# Shaping an antibody against Enhancer of rudimentary homolog

A tyrosine on a helix of Enhancer of rudimentary homolog, from Echinococcus multilocularis, offers its ring to both chains of an antibody Fv. The site around it includes several acidic side chains and a loop with an accessible backbone.

Target sequence: MSHTILLVQQQVKKPESRVWADYETLNQCLEGVCKIYEEQLKQQNPTAPTITYDISQLFKFIDQLADLSCLEFHPATGTYVPHTKDWIKENIYALLRNQAGQ

Starting antibody: VH: QVQLQQSGPRLVRPSQTLSLTCAISGDSISKNNFNWSWIRQSPSRGLEWLGRTDTGPNANDDYAVSVKSRITVNPDTSRNQFTLQLNSVTPEDTALYYCARRSIGFRKPGSEFPYWGQGTLVTVSS VL: QSALTQPASVSGSPGQSITISCTGTSSDVGYYFLVSWYQQHPDKAPKVLLYEASTRPSGVSSRFSGSKSGNTASLTISGLQAEDQADYHCSSLDKSMLHVFGGGTKLTVL

Predicted complex (target, then binder):
């Protein structure tokens, strides 16, 4: 039960490029970050039948964002725990490895 | 059956550019589910990954920090091959050079190299 | 200086089990769980034995097994055979997703 809010700023000098999204779980939030990059790939290659990429390209995309963070709700304390860009990358990696194993 | 066949000179003078070619048979470099690397091996440093390239969307190259200022890896889709160029070589660049293929995919974090070329021993000396 | 440390050599007798270690900083090995192991015979290209620390590709003997704990990955070869005499390399991804290799381990079968 890790209701999670994702916060994204794409461009350093454009506060209007700030967006947020709400997810029911942390894992859905982490997948949501992957989907942001995957949607960019779809737009760049609209006729490609499948999406493939090296995870290093996803991480470069994340590094180019002006900001990326998420707020994970912890029911025991009733508070949100903030997570930084590096934490998000690490946990995306762990998520994708566990999904490949299944 | 996929095979990686290397070619290029075996002797290069210091300060010159080392150029090697890796030709692919049994598959296409244009497929977007692989990337292509150069790896070298020397007695003093063992195996050393040098860099990679791919032909997918947003084709980006990554290079090892140790050679980043001197290296280029380029695909050539029309000839189904990719190349290594290493500028300003010194005797410390003497090594056995391999090309290799790695699989990529949808949310796949694979890191292994199951396919390697035969190796090219390059000597850098005057 | 390799980010992954292996012993320079190990030895064993036929039928024994041996273990080769691969140790790095927690950010290189424990940070990303993509440790791979390669066997290399003289004058041959490396051959994948394990990837993702413990997964064997098709055609690799079950005598090869792997594990990871903290910043150390281990390759275990059980039922040692003469043809296992080779160099063994570990590899992983660093924090920037660039490939790193260990220094290699020469296995001698006595």
């Amino acid at each position: 039960m890790s209701h999670t809010i994702l916060l994204v700023q794409q461009q350093v000098k454009k506060p209007e490029s700030r967006v947020w999204a709400d997810y029911e779980t942390l894992n859905q939030c982490l997948e949501g970050v992957c989907k942001i990059y995957e949607e960019q790939l779809k737009q760049q290659n609209p006729t490609a039948p499948t999406i493939t990429y090296d995870i290093s390209q996803l991480f470069k995309f994340i590094d180019q964002l002006a900001d990326l963070s998420c707020l994970e709700f912890h029911p025991a304390t009733g508070t949100y725990v903030p997570h930084t860009k590096d934490w998000i990358k690490e946990n995306i990696y762990a998520l994708l490895r566990n999904q490949a194993g299944q | 059956q996929v095979q990686l066949q290397q070619s290029g000179p075996r002797l290069v003078r210091p300060s010159q550019t080392l150029s090697l070619t890796c030709a692919i048979s049994g598959d296409s470099i244009s497929k977007n589910n692989f990337n292509w690397s150069w790896i070298r091996q020397s007695p003093s440093r063992g195996l050393e990954w040098l860099g990679r390239t791919d032909t997918g969307p947003n084709a980006n190259d990554d290079y090892a920090v140790s050679v980043k200022s001197r290296i280029t890896v380029n695909p050539d889709t029309s000839r189904n091959q990719f190349t290594l160029q290493l500028n300003s070589v010194t005797p410390e660049d003497t090594a056995l050079y391999y090309c290799a293929r790695r699989s990529i995919g949808f949310r796949k974090p694979g890191s292994e190299f199951p396919y390697w070329g035969q190796g090219t021993l390059v000597t850098v000396s005057s | 200086q390799s980010a992954l440390t292996q012993p320079a050599s190990v030895s064993g007798s036929p039928g024994q089990s041996i273990t080769i270690s691969c140790t790095g900083t927690s950010s290189d090995v424990g940070y990303y769980f993509l440790v791979s192991w390669y066997q290399q015979h003289p004058d041959k290209a490396p051959k994948v034995l394990l990837y993702e620390a413990s997964t064997r590709p098709s055609g690799v003997s079950s005598r090869f097994s792997g594990s990871k704990s903290g910043n150390t990955a281990s390759l275990t070869i059980s039922g040692l055979q003469a043809e296992d005499q080779a160099d063994y390399h570990c590899s992983s991804l660093d924090k920037s997703m660039l490939h790193v290799f260990g220094g290699g381990t020469k296995l001698t079968v006595l």

Every structure here is computed, and every binding outcome is inferred from those models rather than measured. Numbering runs sequentially along each chain. Antibody residues are marked heavy or light, and all others belong to the target. Each candidate is built on, and compared with, the current lead.

## The heavy chain along the target loop

What happens when heavy N32→G removes a side chain from CDR-H1? Predicted binding is unchanged, and the starting design stays the current lead. The asparagine hydrogen-bonds to target T52, which glycine only grazes, so those bonds seem dispensable here.

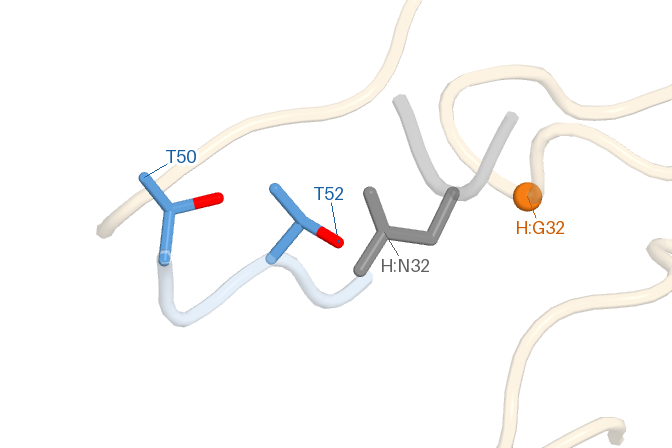
Heavy N32→G beside target T50 and T52, with the old side chain gray, the new one orange and target residues blue. Only one of the repeated predictions is pictured each time, with dashes for its possible hydrogen bonds; the discussion ignores those that don't recur across predictions.

How does heavy N35→S/R102→T fare? It ranks far lower. In the current lead, heavy N35 hydrogen-bonds to target D54 and heavy R102 forms a salt bridge with it. The candidate cannot be placed reliably on the target. Leaving that aspartate short of partners is a plausible cause, though the pair does not separate the two mutations.

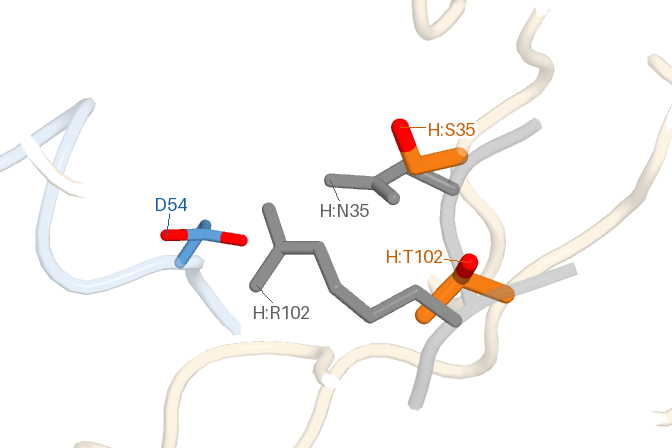
Heavy N35→S/R102→T near target D54.

What does heavy R107→W do in CDR-H3? The modelled interaction gets much weaker. Arginine pairs with target E31 and E38 while resting against L96. Tryptophan offers bulk without positive charge, which probably explains the loss, although its own contacts are too uncertain to read.

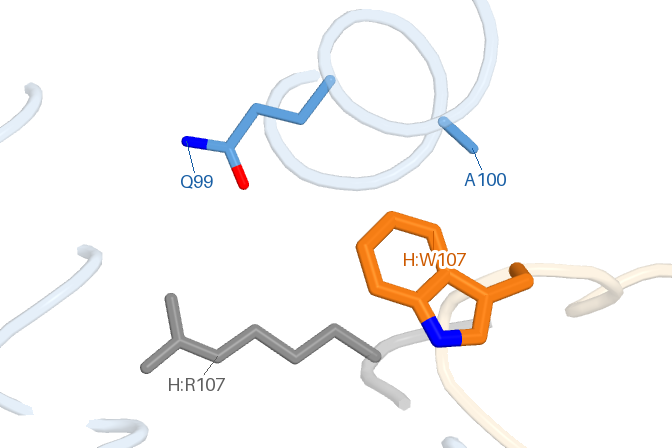
Heavy R107→W with target Q99 and A100, the old binder laid onto the new pose.

And heavy D54→Y, in CDR-H2? It comes out far ahead in the prediction and becomes the current lead. The aspartate hydrogen-bonds to target Q57, whereas tyrosine lies against Q57 and hydrogen-bonds to the backbone of T52. The gain may come from added packing and from removing a negative charge near the target's own D54.

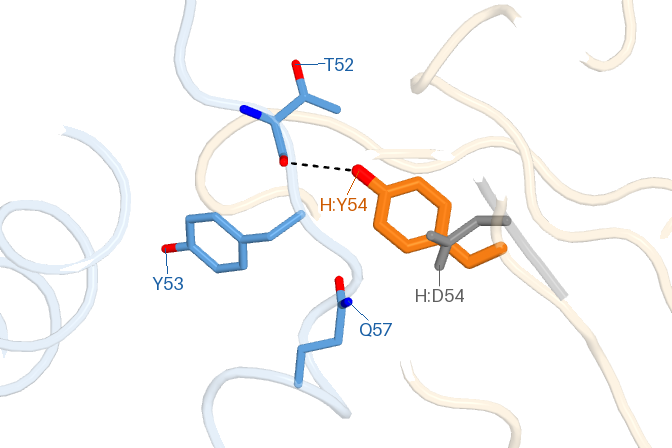
Heavy D54→Y among target T52, Y53 and Q57.

## CDR-H3 and the acidic helix

Where does heavy F106→R/light F33→H rank? It ranks lower. Heavy F106 packs against target E38 and I51. Arginine instead bridges to E31 and E38 and hydrogen-bonds to Y53, but heavy R107 loses its bridge to E31, suggesting that the arginines compete. The histidine also gives up light F33's contact with R97, so either mutation could be responsible.

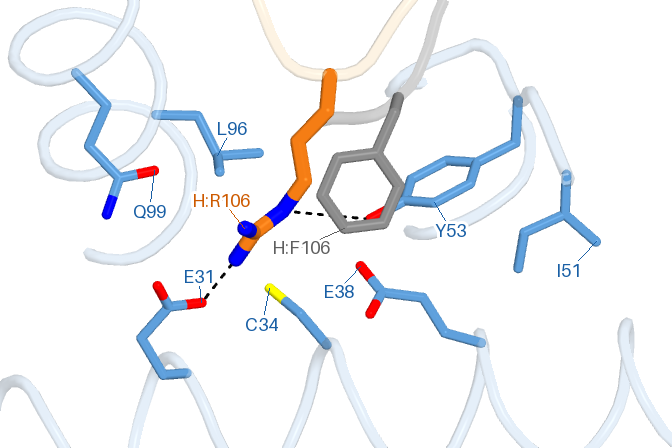
Heavy F106→R with target E31, E38, I51, Y53 and L96.

What about heavy F106→N/G110→F? The pair is predicted to be harmless, but is not kept. Asparagine trades the ring's packing for hydrogen bonds to the backbone of target I51 and Y53, perhaps an even exchange. Heavy position 110 keeps its backbone hydrogen bond to Y93, which needs no particular side chain.

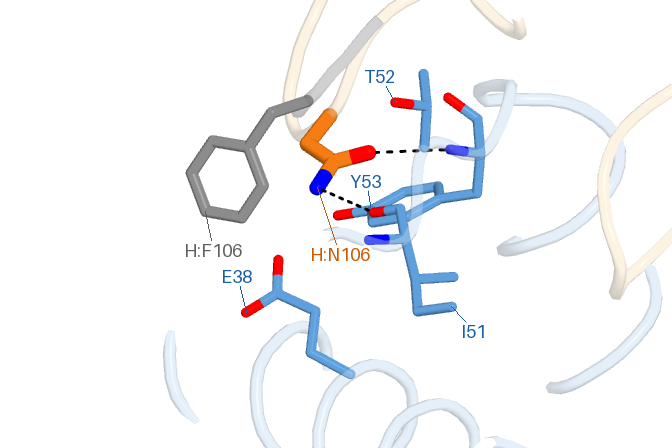
Heavy F106→N with target E38, I51, T52 and Y53.

How does heavy F106→Q do alone? Predicted binding is reduced. Glutamine hydrogen-bonds to target E38 but no longer touches I51, and heavy R107 again loses E31. The new polar contact apparently does not repay those losses.

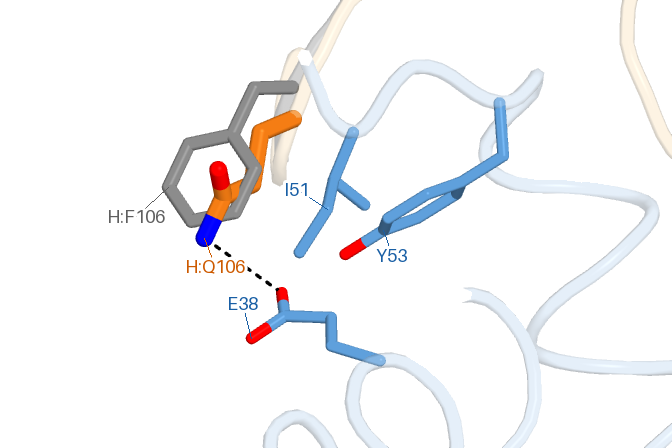
Heavy F106→Q with target E38, I51 and Y53.

## CDR-L1 and the helix bearing target Y93

What follows from heavy N32→G/light Y31→R? It probably comes out behind in the prediction. Glycine lets go of target T52, while arginine lies against E90 as the tyrosine does, forming no salt bridge. Heavy I104 also leaves T52, so a looser hold on the loop may contribute.

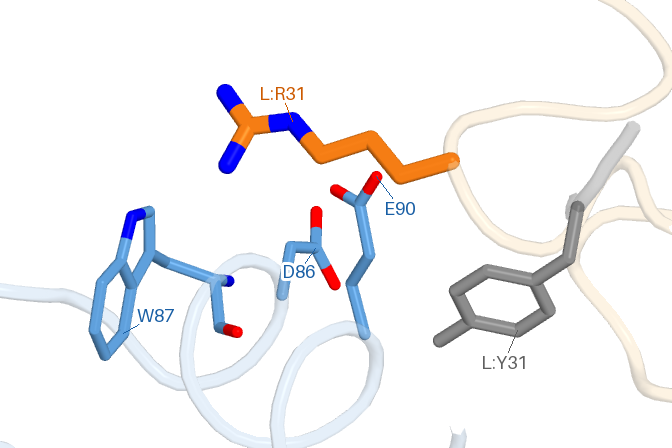
Light Y31→R with target D86, W87 and E90, the old binder laid onto the new pose.

How does heavy P109→I/light F33→H compare? It ranks about level, and the current lead stays. Like proline, isoleucine covers target Y93, L96 and R97, though it exchanges A100 for I55. Histidine keeps the contact with R97 and adds Y93. This patch seems to accept either nonpolar side chain at heavy position 109.

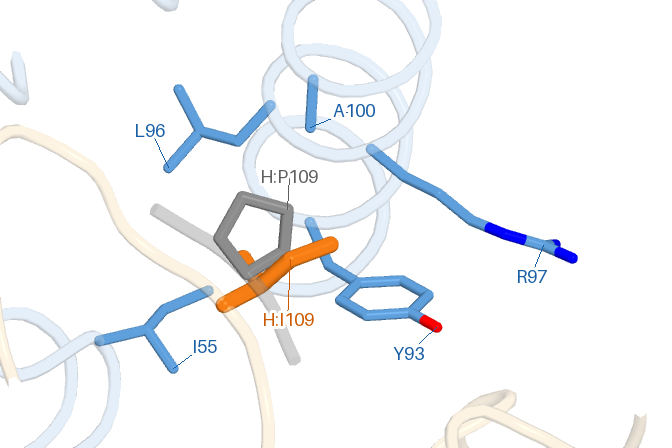
Heavy P109→I against target I55, Y93, L96, R97 and A100.

What does light Y31→R do by itself? Predicted binding is unchanged, so the candidate is set aside. Arginine now forms a salt bridge with target E90, but heavy N35 loses its bond to target D54 and heavy P109 slips off Y93. An attractive charge pair may be offset by changes elsewhere.

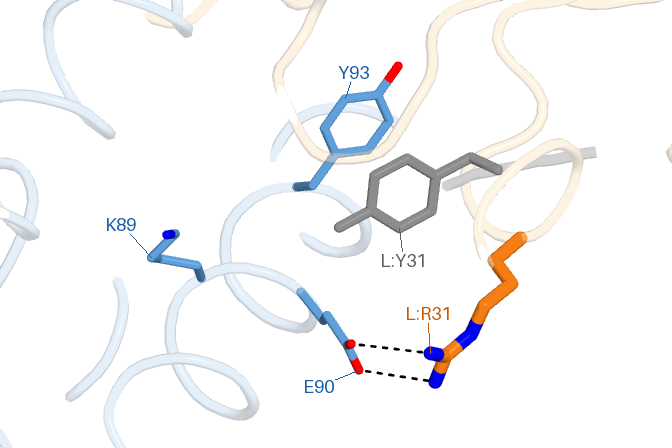
Light Y31→R near target K89, E90 and Y93.

And heavy G110→E/light Y31→K? This pair is predicted to be helpful and becomes the current lead. Lysine lies against target E90 as tyrosine does, while glutamate loses the glycine's backbone bond to Y93 and finds no lasting partner. Positive charge near E90 is chemically reasonable, but the contacts do not explain the gain or assign it to either mutation.

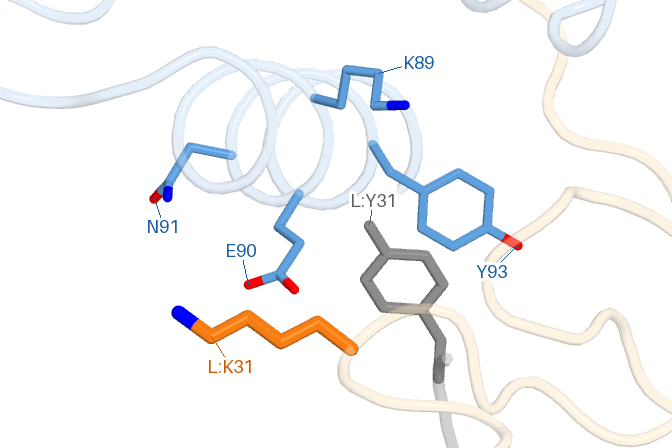
Light Y31→K near target K89, E90, N91 and Y93.

What comes of heavy N35→S/light K31→R? The modelled interaction gets slightly stronger, and both mutations are carried forward. Arginine keeps the packing against target E90 and adds a salt bridge, while the shorter serine gives up the hydrogen bond to target D54. The bridge may outweigh that loss. Tolerance of serine here also points to heavy R102→T as the likelier cause of the earlier drop.

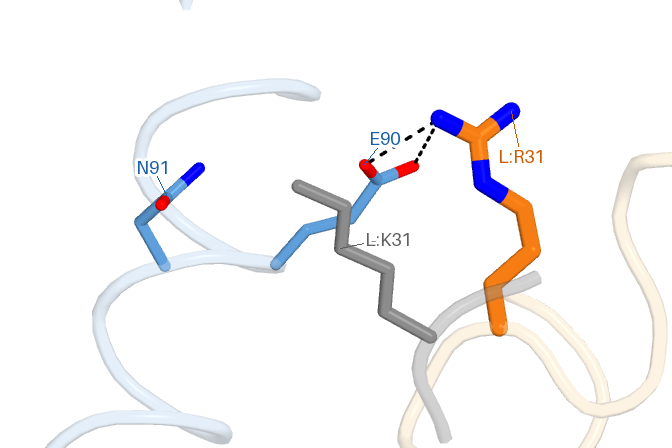
Light K31→R beside target E90 and N91.

## Across the loop and its flanking helices

What is the effect of heavy G56→Q/E110→G? The ranking holds steady, and neither mutation is kept. Glutamine adds hydrogen bonds to target Q57 and the T52 backbone where glycine has no stable contact, but heavy R52 loses its salt bridge to target D54. Heavy position 110 hardly engages the target either way.

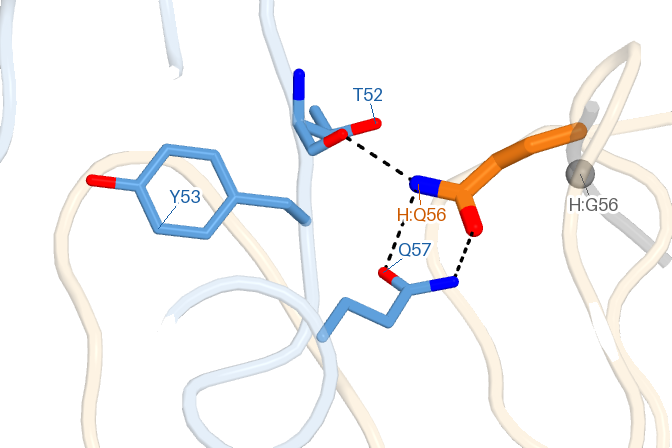
Heavy G56→Q with target T52, Y53 and Q57.

How does heavy N32→G/S111→H turn out? It is predicted to be harmful. Glycine loses most of the contact with target T52, and histidine, like serine, only brushes Y93. Farther off, light R31 loses its bridge to E90 and light M97 leaves I55, so the cost may be indirect.

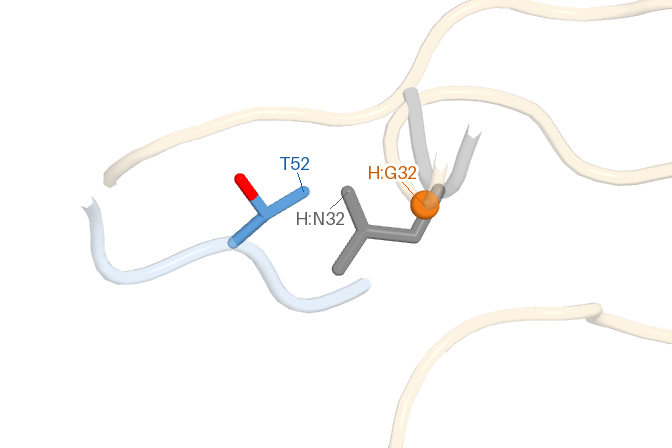
Heavy N32→G beside target T52.

What if two tyrosines are replaced, in heavy Y54→L/light Y32→M? Predicted binding is about the same, and the current lead stands. Leucine rests against target Q57, giving up the hydrogen bonds that heavy Y54 now makes to target D54 and S56. Methionine keeps E90 and Y93 and adds F59. This fits the idea that uncharged bulk matters more than a hydroxyl at heavy position 54.

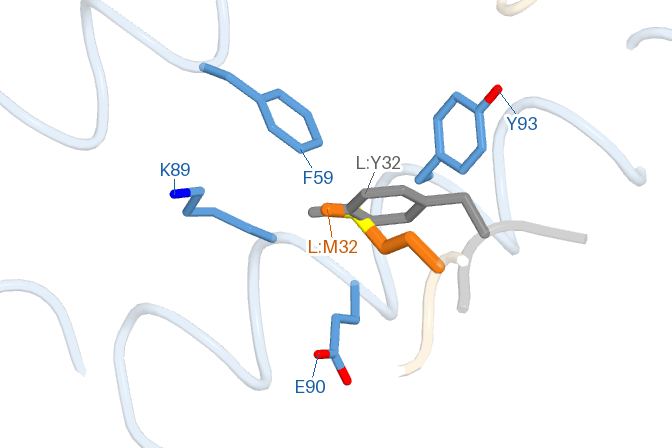
Light Y32→M with target F59, K89, E90 and Y93.

Where does heavy A59→Y/light M97→F land? It comes out far behind in the prediction. Alanine scarcely reaches target Q57, whereas tyrosine packs against Y53 and Q57 and hydrogen-bonds to the T52 backbone. In CDR-L3, phenylalanine touches I55, S56, F59 and Y93, just as methionine does. Heavy R52 loses its bridge to target D54, and the added bulk may strain the fit, but the contacts do not explain so large a drop.

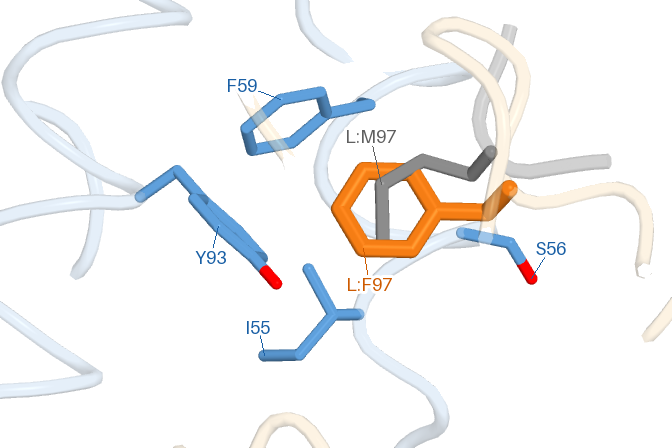
Light M97→F against target I55, S56, F59 and Y93.

What does heavy F106→L/light F33→H bring? The modelled interaction gets weaker. Leucine keeps target E38 but swaps I51 for Y53, while histidine packs against R97 and moves a backbone hydrogen bond from R97 to Y93. Heavy I104 and heavy G105 both lose their hold on Y53, which suggests a disturbed CDR-H3, although neither mutation is tested alone.

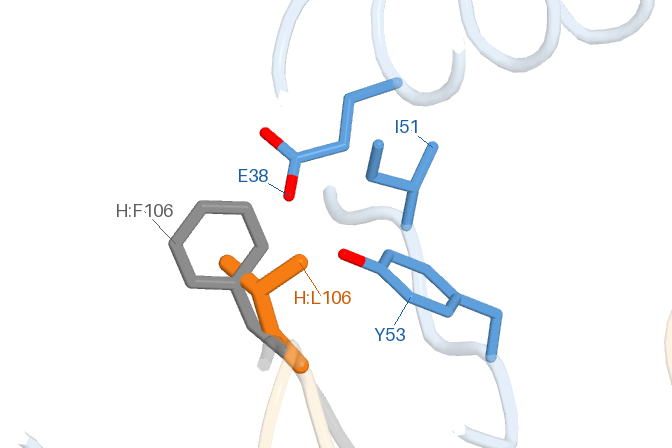
Heavy F106→L with target E38, I51 and Y53.

## The whole interface

The best design carries heavy N35→S/D54→Y/G110→E and light Y31→R. It ranks far higher than the start, and its interface is predicted with confidence.

Its sequence: VH: QVQLQQSGPRLVRPSQTLSLTCAISGDSISKNNFSWSWIRQSPSRGLEWLGRTYTGPNANDDYAVSVKSRITVNPDTSRNQFTLQLNSVTPEDTALYYCARRSIGFRKPESEFPYWGQGTLVTVSS VL: QSALTQPASVSGSPGQSITISCTGTSSDVGRYFLVSWYQQHPDKAPKVLLYEASTRPSGVSSRFSGSKSGNTASLTISGLQAEDQADYHCSSLDKSMLHVFGGGTKLTVL

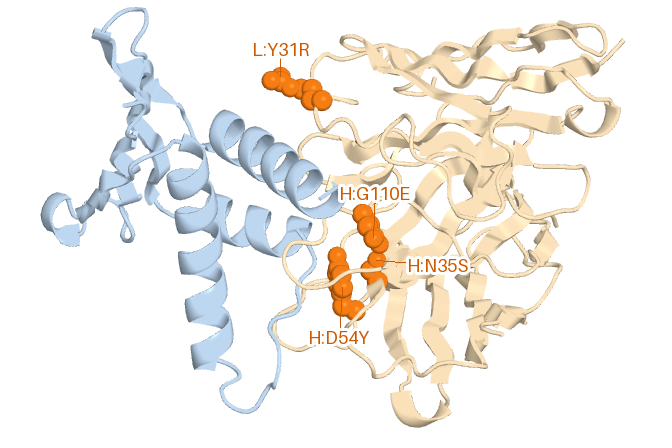
The final complex, with the target pale blue, the binder pale orange and side chains that differ from the start as orange spheres.

The predictions favor positive charges facing the target's acids: heavy R107 at E31 and E38, heavy R52 and heavy R102 at target D54, and, less decisively, lysine or arginine at light position 31 beside E90. Along the target loop they favor a large uncharged residue at heavy position 54, phenylalanine at heavy position 106, and backbone pairing between heavy G105 and Y53. Around target Y93 they favor nonpolar cover, supplied by heavy P109, light Y32 and light M97.

They argue against an acid at heavy position 54, against removing the CDR-H3 arginines, and against placing rings at heavy position 59 and light position 97 together. Most candidates that replace heavy F106 also rank lower, even when they add a polar contact, so each new bond is best weighed against the contacts it displaces.